Biochemist: The target is a transporter from Bacteroidota, possibly just one domain of it.

Target sequence: MVSNDPLHGKTLEMILTQLVDHYGWPELGNRIRINCFISNPSIKSSLTFLRKTPWARQKVETLYVRMLKNRG

Starting minibinder: SEEEDARAGLQPGQTLEERVKELRDAGFAFAMSIRDGDDTLDEYVSMFVQTVRNLYFTPRGFYNATRRALKREGLSRLIPLLERIEEEAKKALA

Computed backbone of the complex, before any changes:
Amino acid sequence: MVSNDPLHGKTLEMILTQLVDHYGWPELGNRIRINCFISNPSIKSSLTFLRKTPWARQKVETLYVRMLKNRG
Amino acid sequence: SEEEDARAGLQPGQTLEERVKELRDAGFAFAMSIRDGDDTLDEYVSMFVQTVRNLYFTPRGFYNATRRALKREGLSRLIPLLERIEEEAKKALA
Repeated sequence: MVSNDPLHGKTLEMILTQLVDHYGWPELGNRIRINCFISNPSIKSSLTFLRKTPWARQKVETLYVRMLKNRG
Repeated sequence: SEEEDARAGLQPGQTLEERVKELRDAGFAFAMSIRDGDDTLDEYVSMFVQTVRNLYFTPRGFYNATRRALKREGLSRLIPLLERIEEEAKKALA
């Protein structure tokens, strides 16, 4: 959805930071089960993994869009 | 072994320990995606192929890492699906 893209102008770092602010690491790791959210989580390690794993990045982006819809 | 699987595609300046962690983390993430069940067989095959290509794993190595993760998580019942995914992924990679 290029012209309506809710991710327009958002870097992966911005998306992840907002998700962590909203959910916290434990709940984020519960919703998306990847080690970088669960074991010794950090923004840096998570960005490293997600940049290499587009399908995991897509799951993160999908959750972010869902969060935006719910923030009314 | 995990170390043998991880040696494939080891990059200059990367330690074997770092590469093992990279393989393990990818296998865990994929195992959890399979557990979630939100994707079709074709989508899992695409994800498998992407991972192998992007991270320079062998299909066998990534299969083994994912299988180890499924077993650790008590999800051995999903190993037949993983076998089907690898089978199709190898055709796509050939």

Structural biologist: Every structure and binding effect we discuss is computed rather than measured.

Biochemist: The binder's D38 sits in a loop, with no steady target contact. Does D38E help or hurt?

Structural biologist: It hurts predicted binding, so the parent stays. Glutamate keeps the charge and makes no steady contact either, which leaves the drop unexplained.

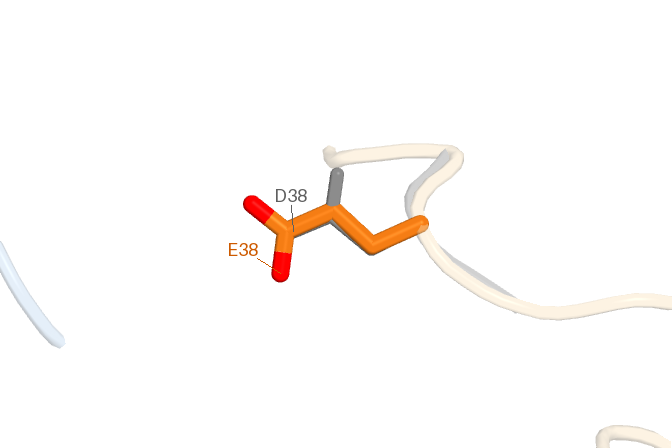
D38E, with no target residue near enough to draw; in the close-ups, old side chains are gray, new ones orange and target residues blue. The close-ups each come from a single predicted structure, whose polar contacts are dashed; the text follows the consensus of the predictions, so the two can differ.

Biochemist: In the binder's helix 2, A29 packs against target I34, F49 and W55, and M32 against target R33. How should A29K/M32Q rank against the parent?

Structural biologist: Far below it in predicted binding, with no reliable placement on the target. A long, charged lysine probably suits alanine's hydrophobic niche poorly, though M32Q may contribute.

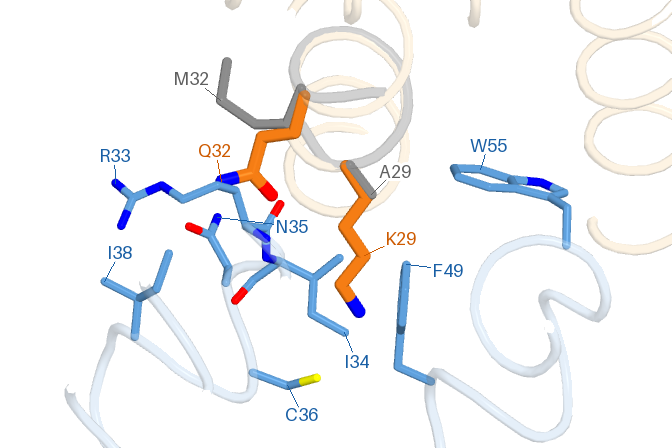
A29K/M32Q, with target R33, I34, F49 and W55.

Biochemist: D25, also in helix 2, hydrogen-bonds to target N35 and rests against target F49. Does D25W strengthen or weaken the complex?

Structural biologist: It is predicted to weaken it greatly, leaving the binding mode uncertain. Tryptophan cannot accept a hydrogen bond as aspartate does, and may be too bulky here.

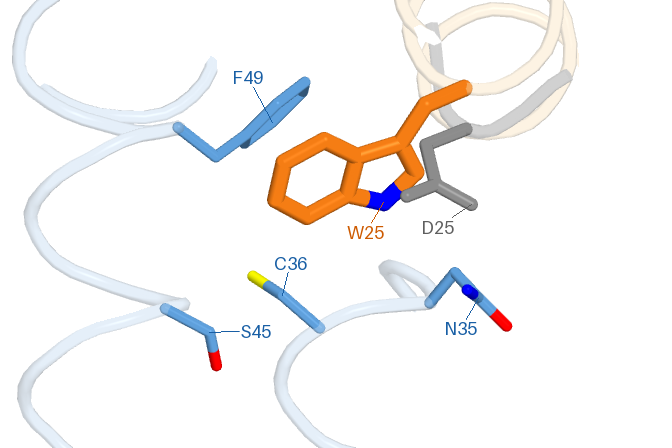
D25W, with target N35, C36, S45 and F49.

Biochemist: Binder A29 nestles against target I34, F49 and W55, while Q50 in helix 3 grazes target P54 and W55. Does A29Y/Q50M disrupt association?

Structural biologist: Yes, severely in the prediction, and no trustworthy arrangement emerges. Both substitutions at 29 add bulk, suggesting limited room, but neither comes alone.

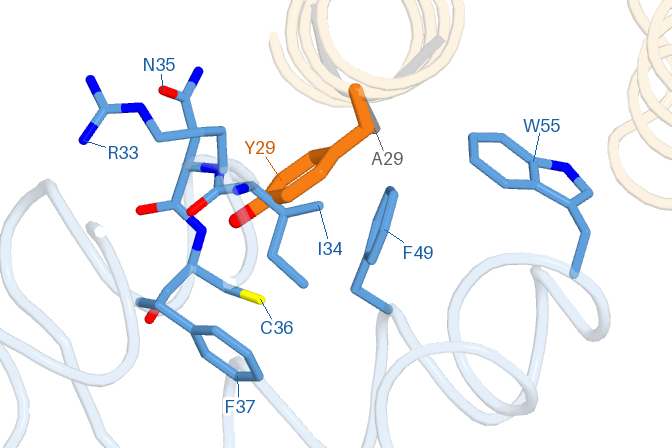
A29Y, with target I34, F49 and W55.

Biochemist: Neither S46 in the binder's helix 3 nor E88 in helix 5 steadily touches the target. Does S46R/E88R help or hurt?

Structural biologist: It helps predicted binding, and this candidate becomes the parent. Neither arginine makes a steady target contact, so the interface offers no explanation, and I cannot credit either mutation individually.

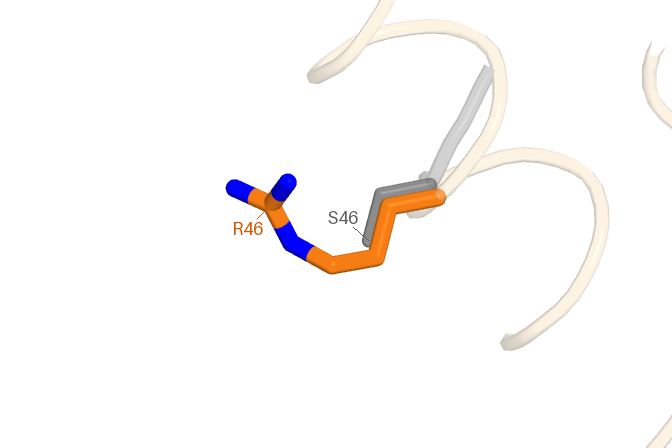
S46R, with no target residue close enough to show.

Biochemist: Binder F28, in helix 2, lies against target R33, I34, N35 and I38. The loop residue D39 forms a salt bridge with target K59. Where does F28M/D39M rank?

Structural biologist: Far below the parent in modelled binding, with no dependable docking. The candidate gives up both a flat ring and a charge pair, and either loss could matter.

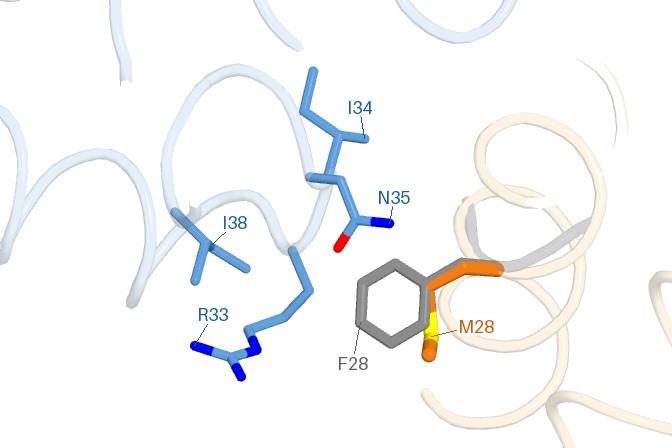
F28M, with target R33, I34, N35 and I38.

Biochemist: A26, in the binder's helix 2, only brushes target F49. Does A26R strengthen or weaken the complex?

Structural biologist: It weakens the predicted complex sharply, and the binder's position becomes unclear. Alanine's light contact need not mean spare room: a long, charged side chain may crowd the helix's approach to F49.

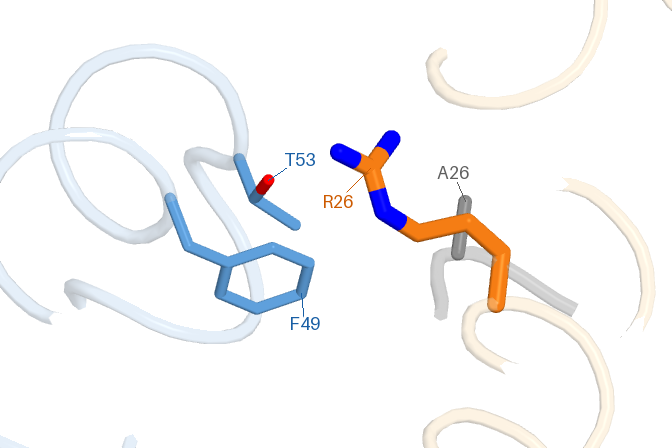
A26R, with target F49 and T53.

Biochemist: Does F28Q disrupt association, given that the binder's phenylalanine covers target R33, I34, N35 and I38?

Structural biologist: Yes, the predicted disruption is large, with no convincing fit. The parent's broad ring probably covers the target's isoleucines in a way that a flexible, polar glutamine cannot.

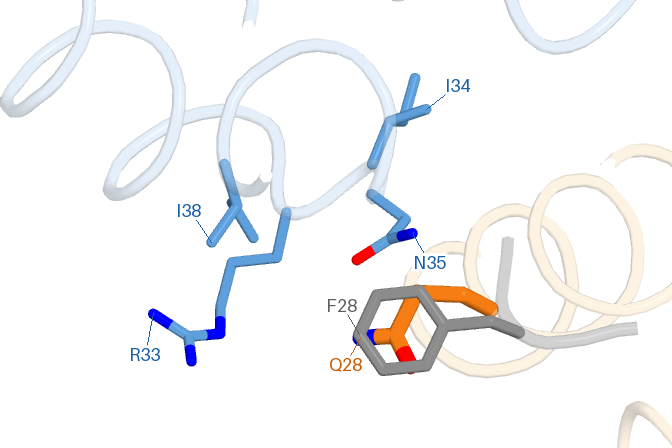
F28Q, with target R33, I34, N35 and I38.

Biochemist: F30 in the binder's helix 2 packs against target W55. In the current parent, Q50 leans on target P54 and hydrogen-bonds to the backbone of target W55. Does F30Y/Q50L help or hurt?

Structural biologist: It hurts predicted binding badly, and the complex is poorly defined. Leucine's side chain cannot make that hydrogen bond, and tyrosine's hydroxyl may be hard to accommodate. Their effects cannot be separated.

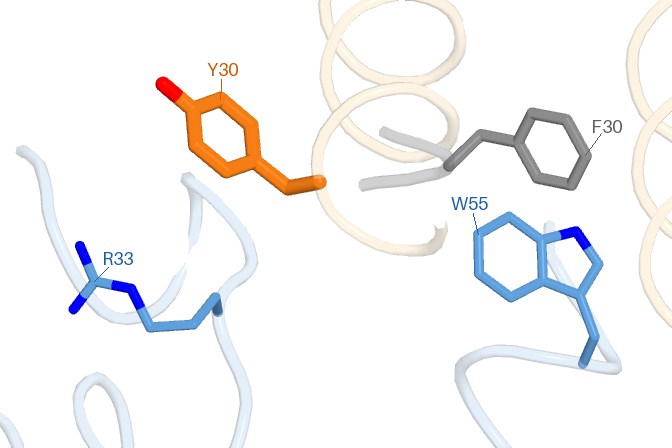
F30Y, with target R33 and W55.

Biochemist: F28L puts another hydrophobic residue where the binder's ring meets target R33, I34, N35 and I38. How does it rank?

Structural biologist: Far below the parent in computed binding, without a credible placement. Since leucine and glutamine each fare poorly alone, I infer that the ring's size and flatness matter beyond hydrophobicity.

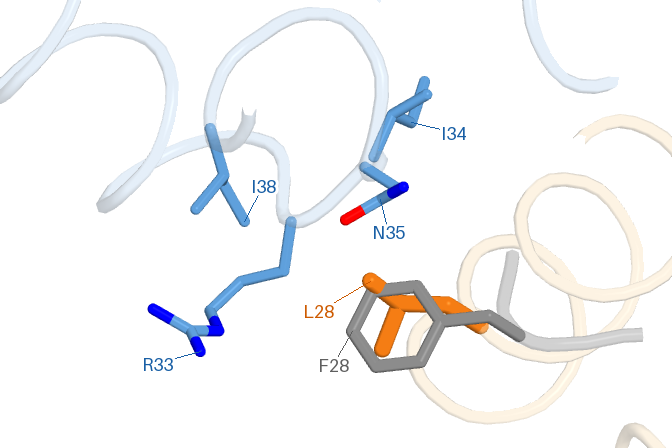
F28L, with target R33, I34, N35 and I38.

Biochemist: Binder M32 runs alongside target R33. Does M32K strengthen or weaken the complex?

Structural biologist: It is expected to weaken it substantially, and no clear binding mode remains. Methionine can lie against arginine's hydrocarbon stem without an electrostatic penalty, whereas lysine likely brings repulsion.

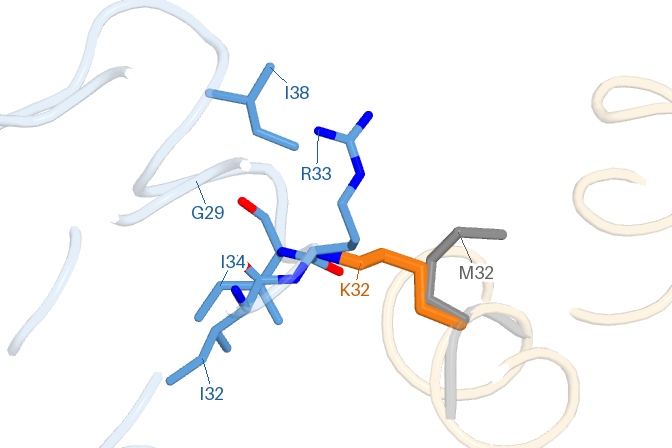
M32K, with target I32, R33, I34 and I38.

Biochemist: S33 in the binder's helix 2 skims target W55 and K59, and M47 in helix 3 packs against target W55. Does S33D/M47F disrupt association?

Structural biologist: Yes, heavily in the model, leaving the partners' orientation unresolved. A rigid phenylalanine may fit the tryptophan less well than a pliable methionine, or aspartate may be costly to bury beside it.

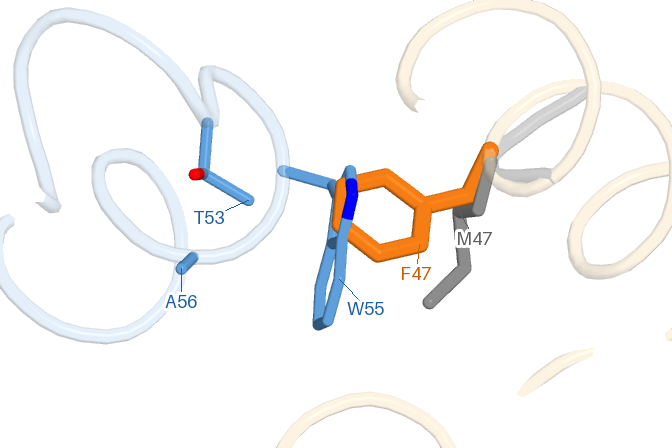
M47F, with target T53, W55 and A56.

Biochemist: Binder F28 rests on the target's R33, I34, N35 and I38, while N54 in helix 3 has only a glancing contact with target K52 and P54. Does F28R/N54R help or hurt?

Structural biologist: It hurts predicted binding greatly, and the docking is unreliable. Losing the ring may be enough, though placing arginines near target R33 and K52 could add repulsion.

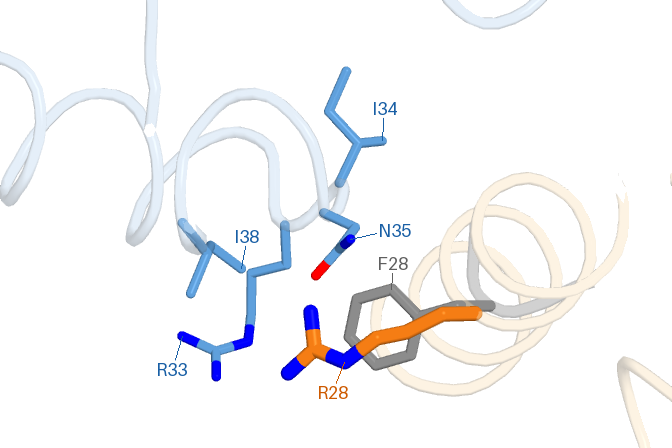
F28R, with target R33, I34, N35 and I38.

Biochemist: L55, in the binder's helix 3, packs against target K52. How should L55Y rank?

Structural biologist: Far above the parent in predicted binding, so it is carried forward along with S46R/E88R. Tyrosine keeps the packing on K52 and adds a hydrogen bond to target T53. The likely advantage is a side chain that offers both a flat face for the lysine's stem and a polar tip for the threonine.

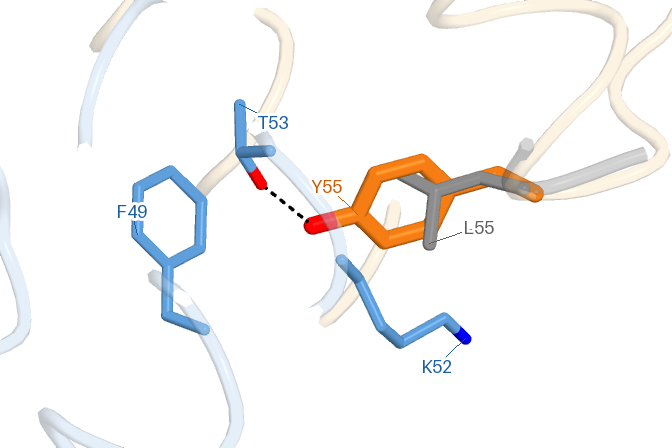
L55Y, with target F49, K52 and T53.

Biochemist: Binder Y55 now lies against target K52 and hydrogen-bonds to target T53. Does Y55E strengthen or weaken the complex?

Structural biologist: It weakens the modelled complex considerably, so tyrosine stays. Glutamate still packs against K52 and even forms a salt bridge with it, while binder S33 gains packing on target W55. But the ring and the bond to T53 are gone, and the charge pair apparently cannot compensate.

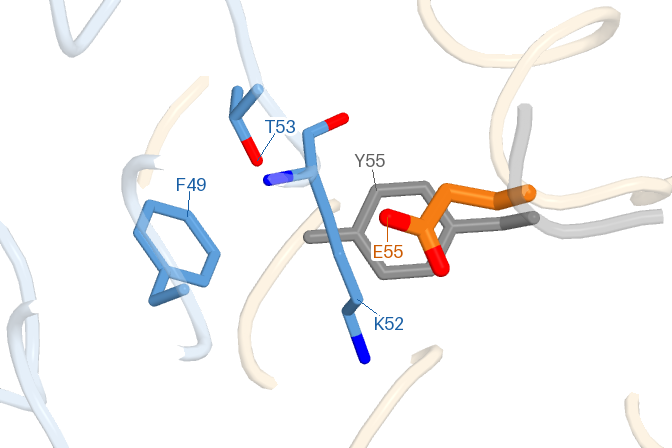
Y55E, with target F49, K52 and T53.

Biochemist: Binder A26 lightly touches target F49, and in this parent N54 hydrogen-bonds to the backbone of target K52. Does A26E/N54H disrupt association?

Structural biologist: Yes, the computed loss is large, with no well-defined complex. Glutamate may crowd position 26 as arginine seems to, or histidine may miss the backbone bond. Neither mutation is isolated.

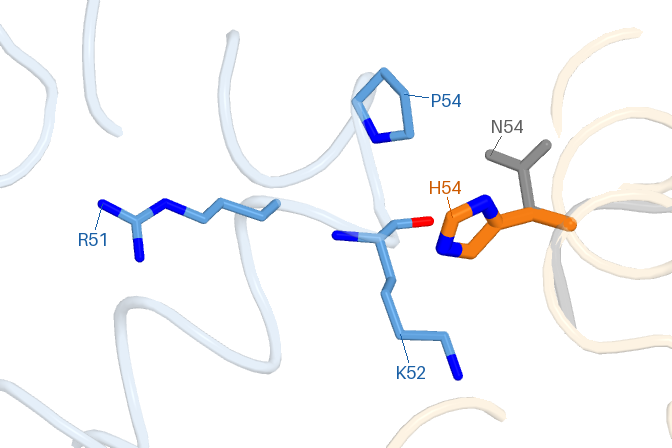
N54H, with target R51, K52 and P54.

Biochemist: R35 in the binder's helix 2 sits near the like charge of target R33, and binder Y55 engages target K52 and T53. Does R35E/Y55H help or hurt?

Structural biologist: Neither. Predicted binding is about level, and the parent stays. E35 forms a salt bridge with R33, while H55 keeps the K52 packing and T53 hydrogen bond and also packs on target F49. Elsewhere in the binder, M32 gains a backbone hydrogen bond with R33, D36 a salt bridge with R33, and N54 packing on K52.

Histidine may preserve tyrosine's role as a ring with a polar group, but a gain from one mutation could be masking a loss from the other. Extra contacts alone do not ensure a better prediction.

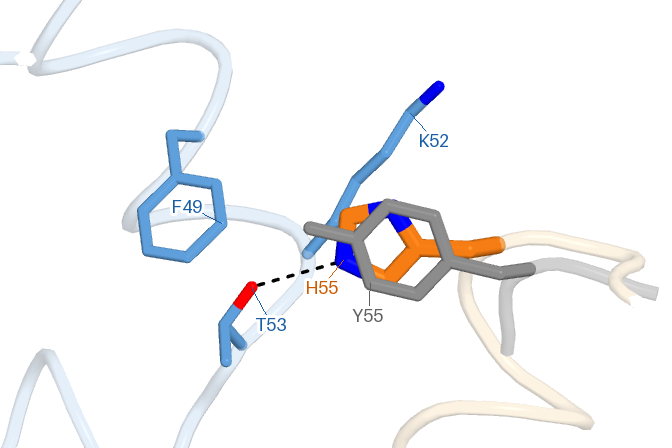
Y55H, with target F49, K52 and T53.

Biochemist: Which design comes out best overall?

Structural biologist: S46R/L55Y/E88R, which is predicted to bind far better than the start and has a confidently modelled interface.

Its sequence is: SEEEDARAGLQPGQTLEERVKELRDAGFAFAMSIRDGDDTLDEYVRMFVQTVRNYYFTPRGFYNATRRALKREGLSRLIPLLERIEERAKKALA

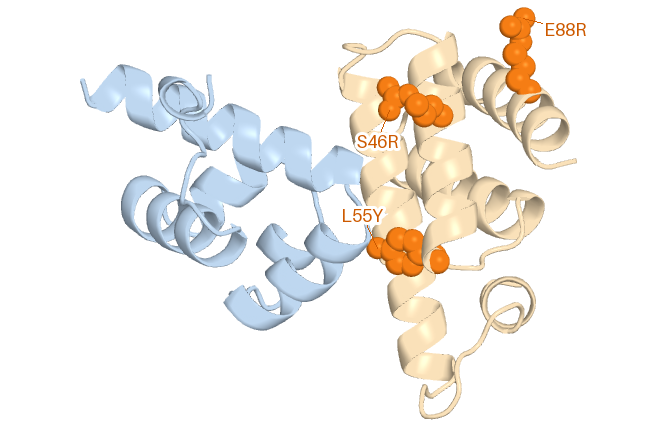
The final complex, with the target pale blue, the binder pale orange and side chains that differ from the start as orange spheres.

Biochemist: What does this target want from a binder?

Structural biologist: The predictions favor an interface carried by helices 2 and 3. On helix 2, that means a phenylalanine ring at 28 over target I34, N35 and I38, an uncharged methionine at 32 against target R33, and aspartate at 25 bonding to target N35. Small residues appear to suit 26 and 29, beside target F49, though the evidence at 29 comes only from paired mutations.

On helix 3, they favor a ring with a polar group at 55, most clearly tyrosine, to pack on target K52 and bond to target T53. The best design also surrounds target W55 with A29, F30, M47 and a hydrogen bond from T51. Its Q50 rests on target P54, N54 bonds to the backbone of target K52, and E22 pairs with that lysine's charge. These roles are modelled but not tested individually.

The predictions argue against replacing F28, putting bulk at 25 or 26, placing a positive charge at 32, or trading the ring at 55 for a salt bridge.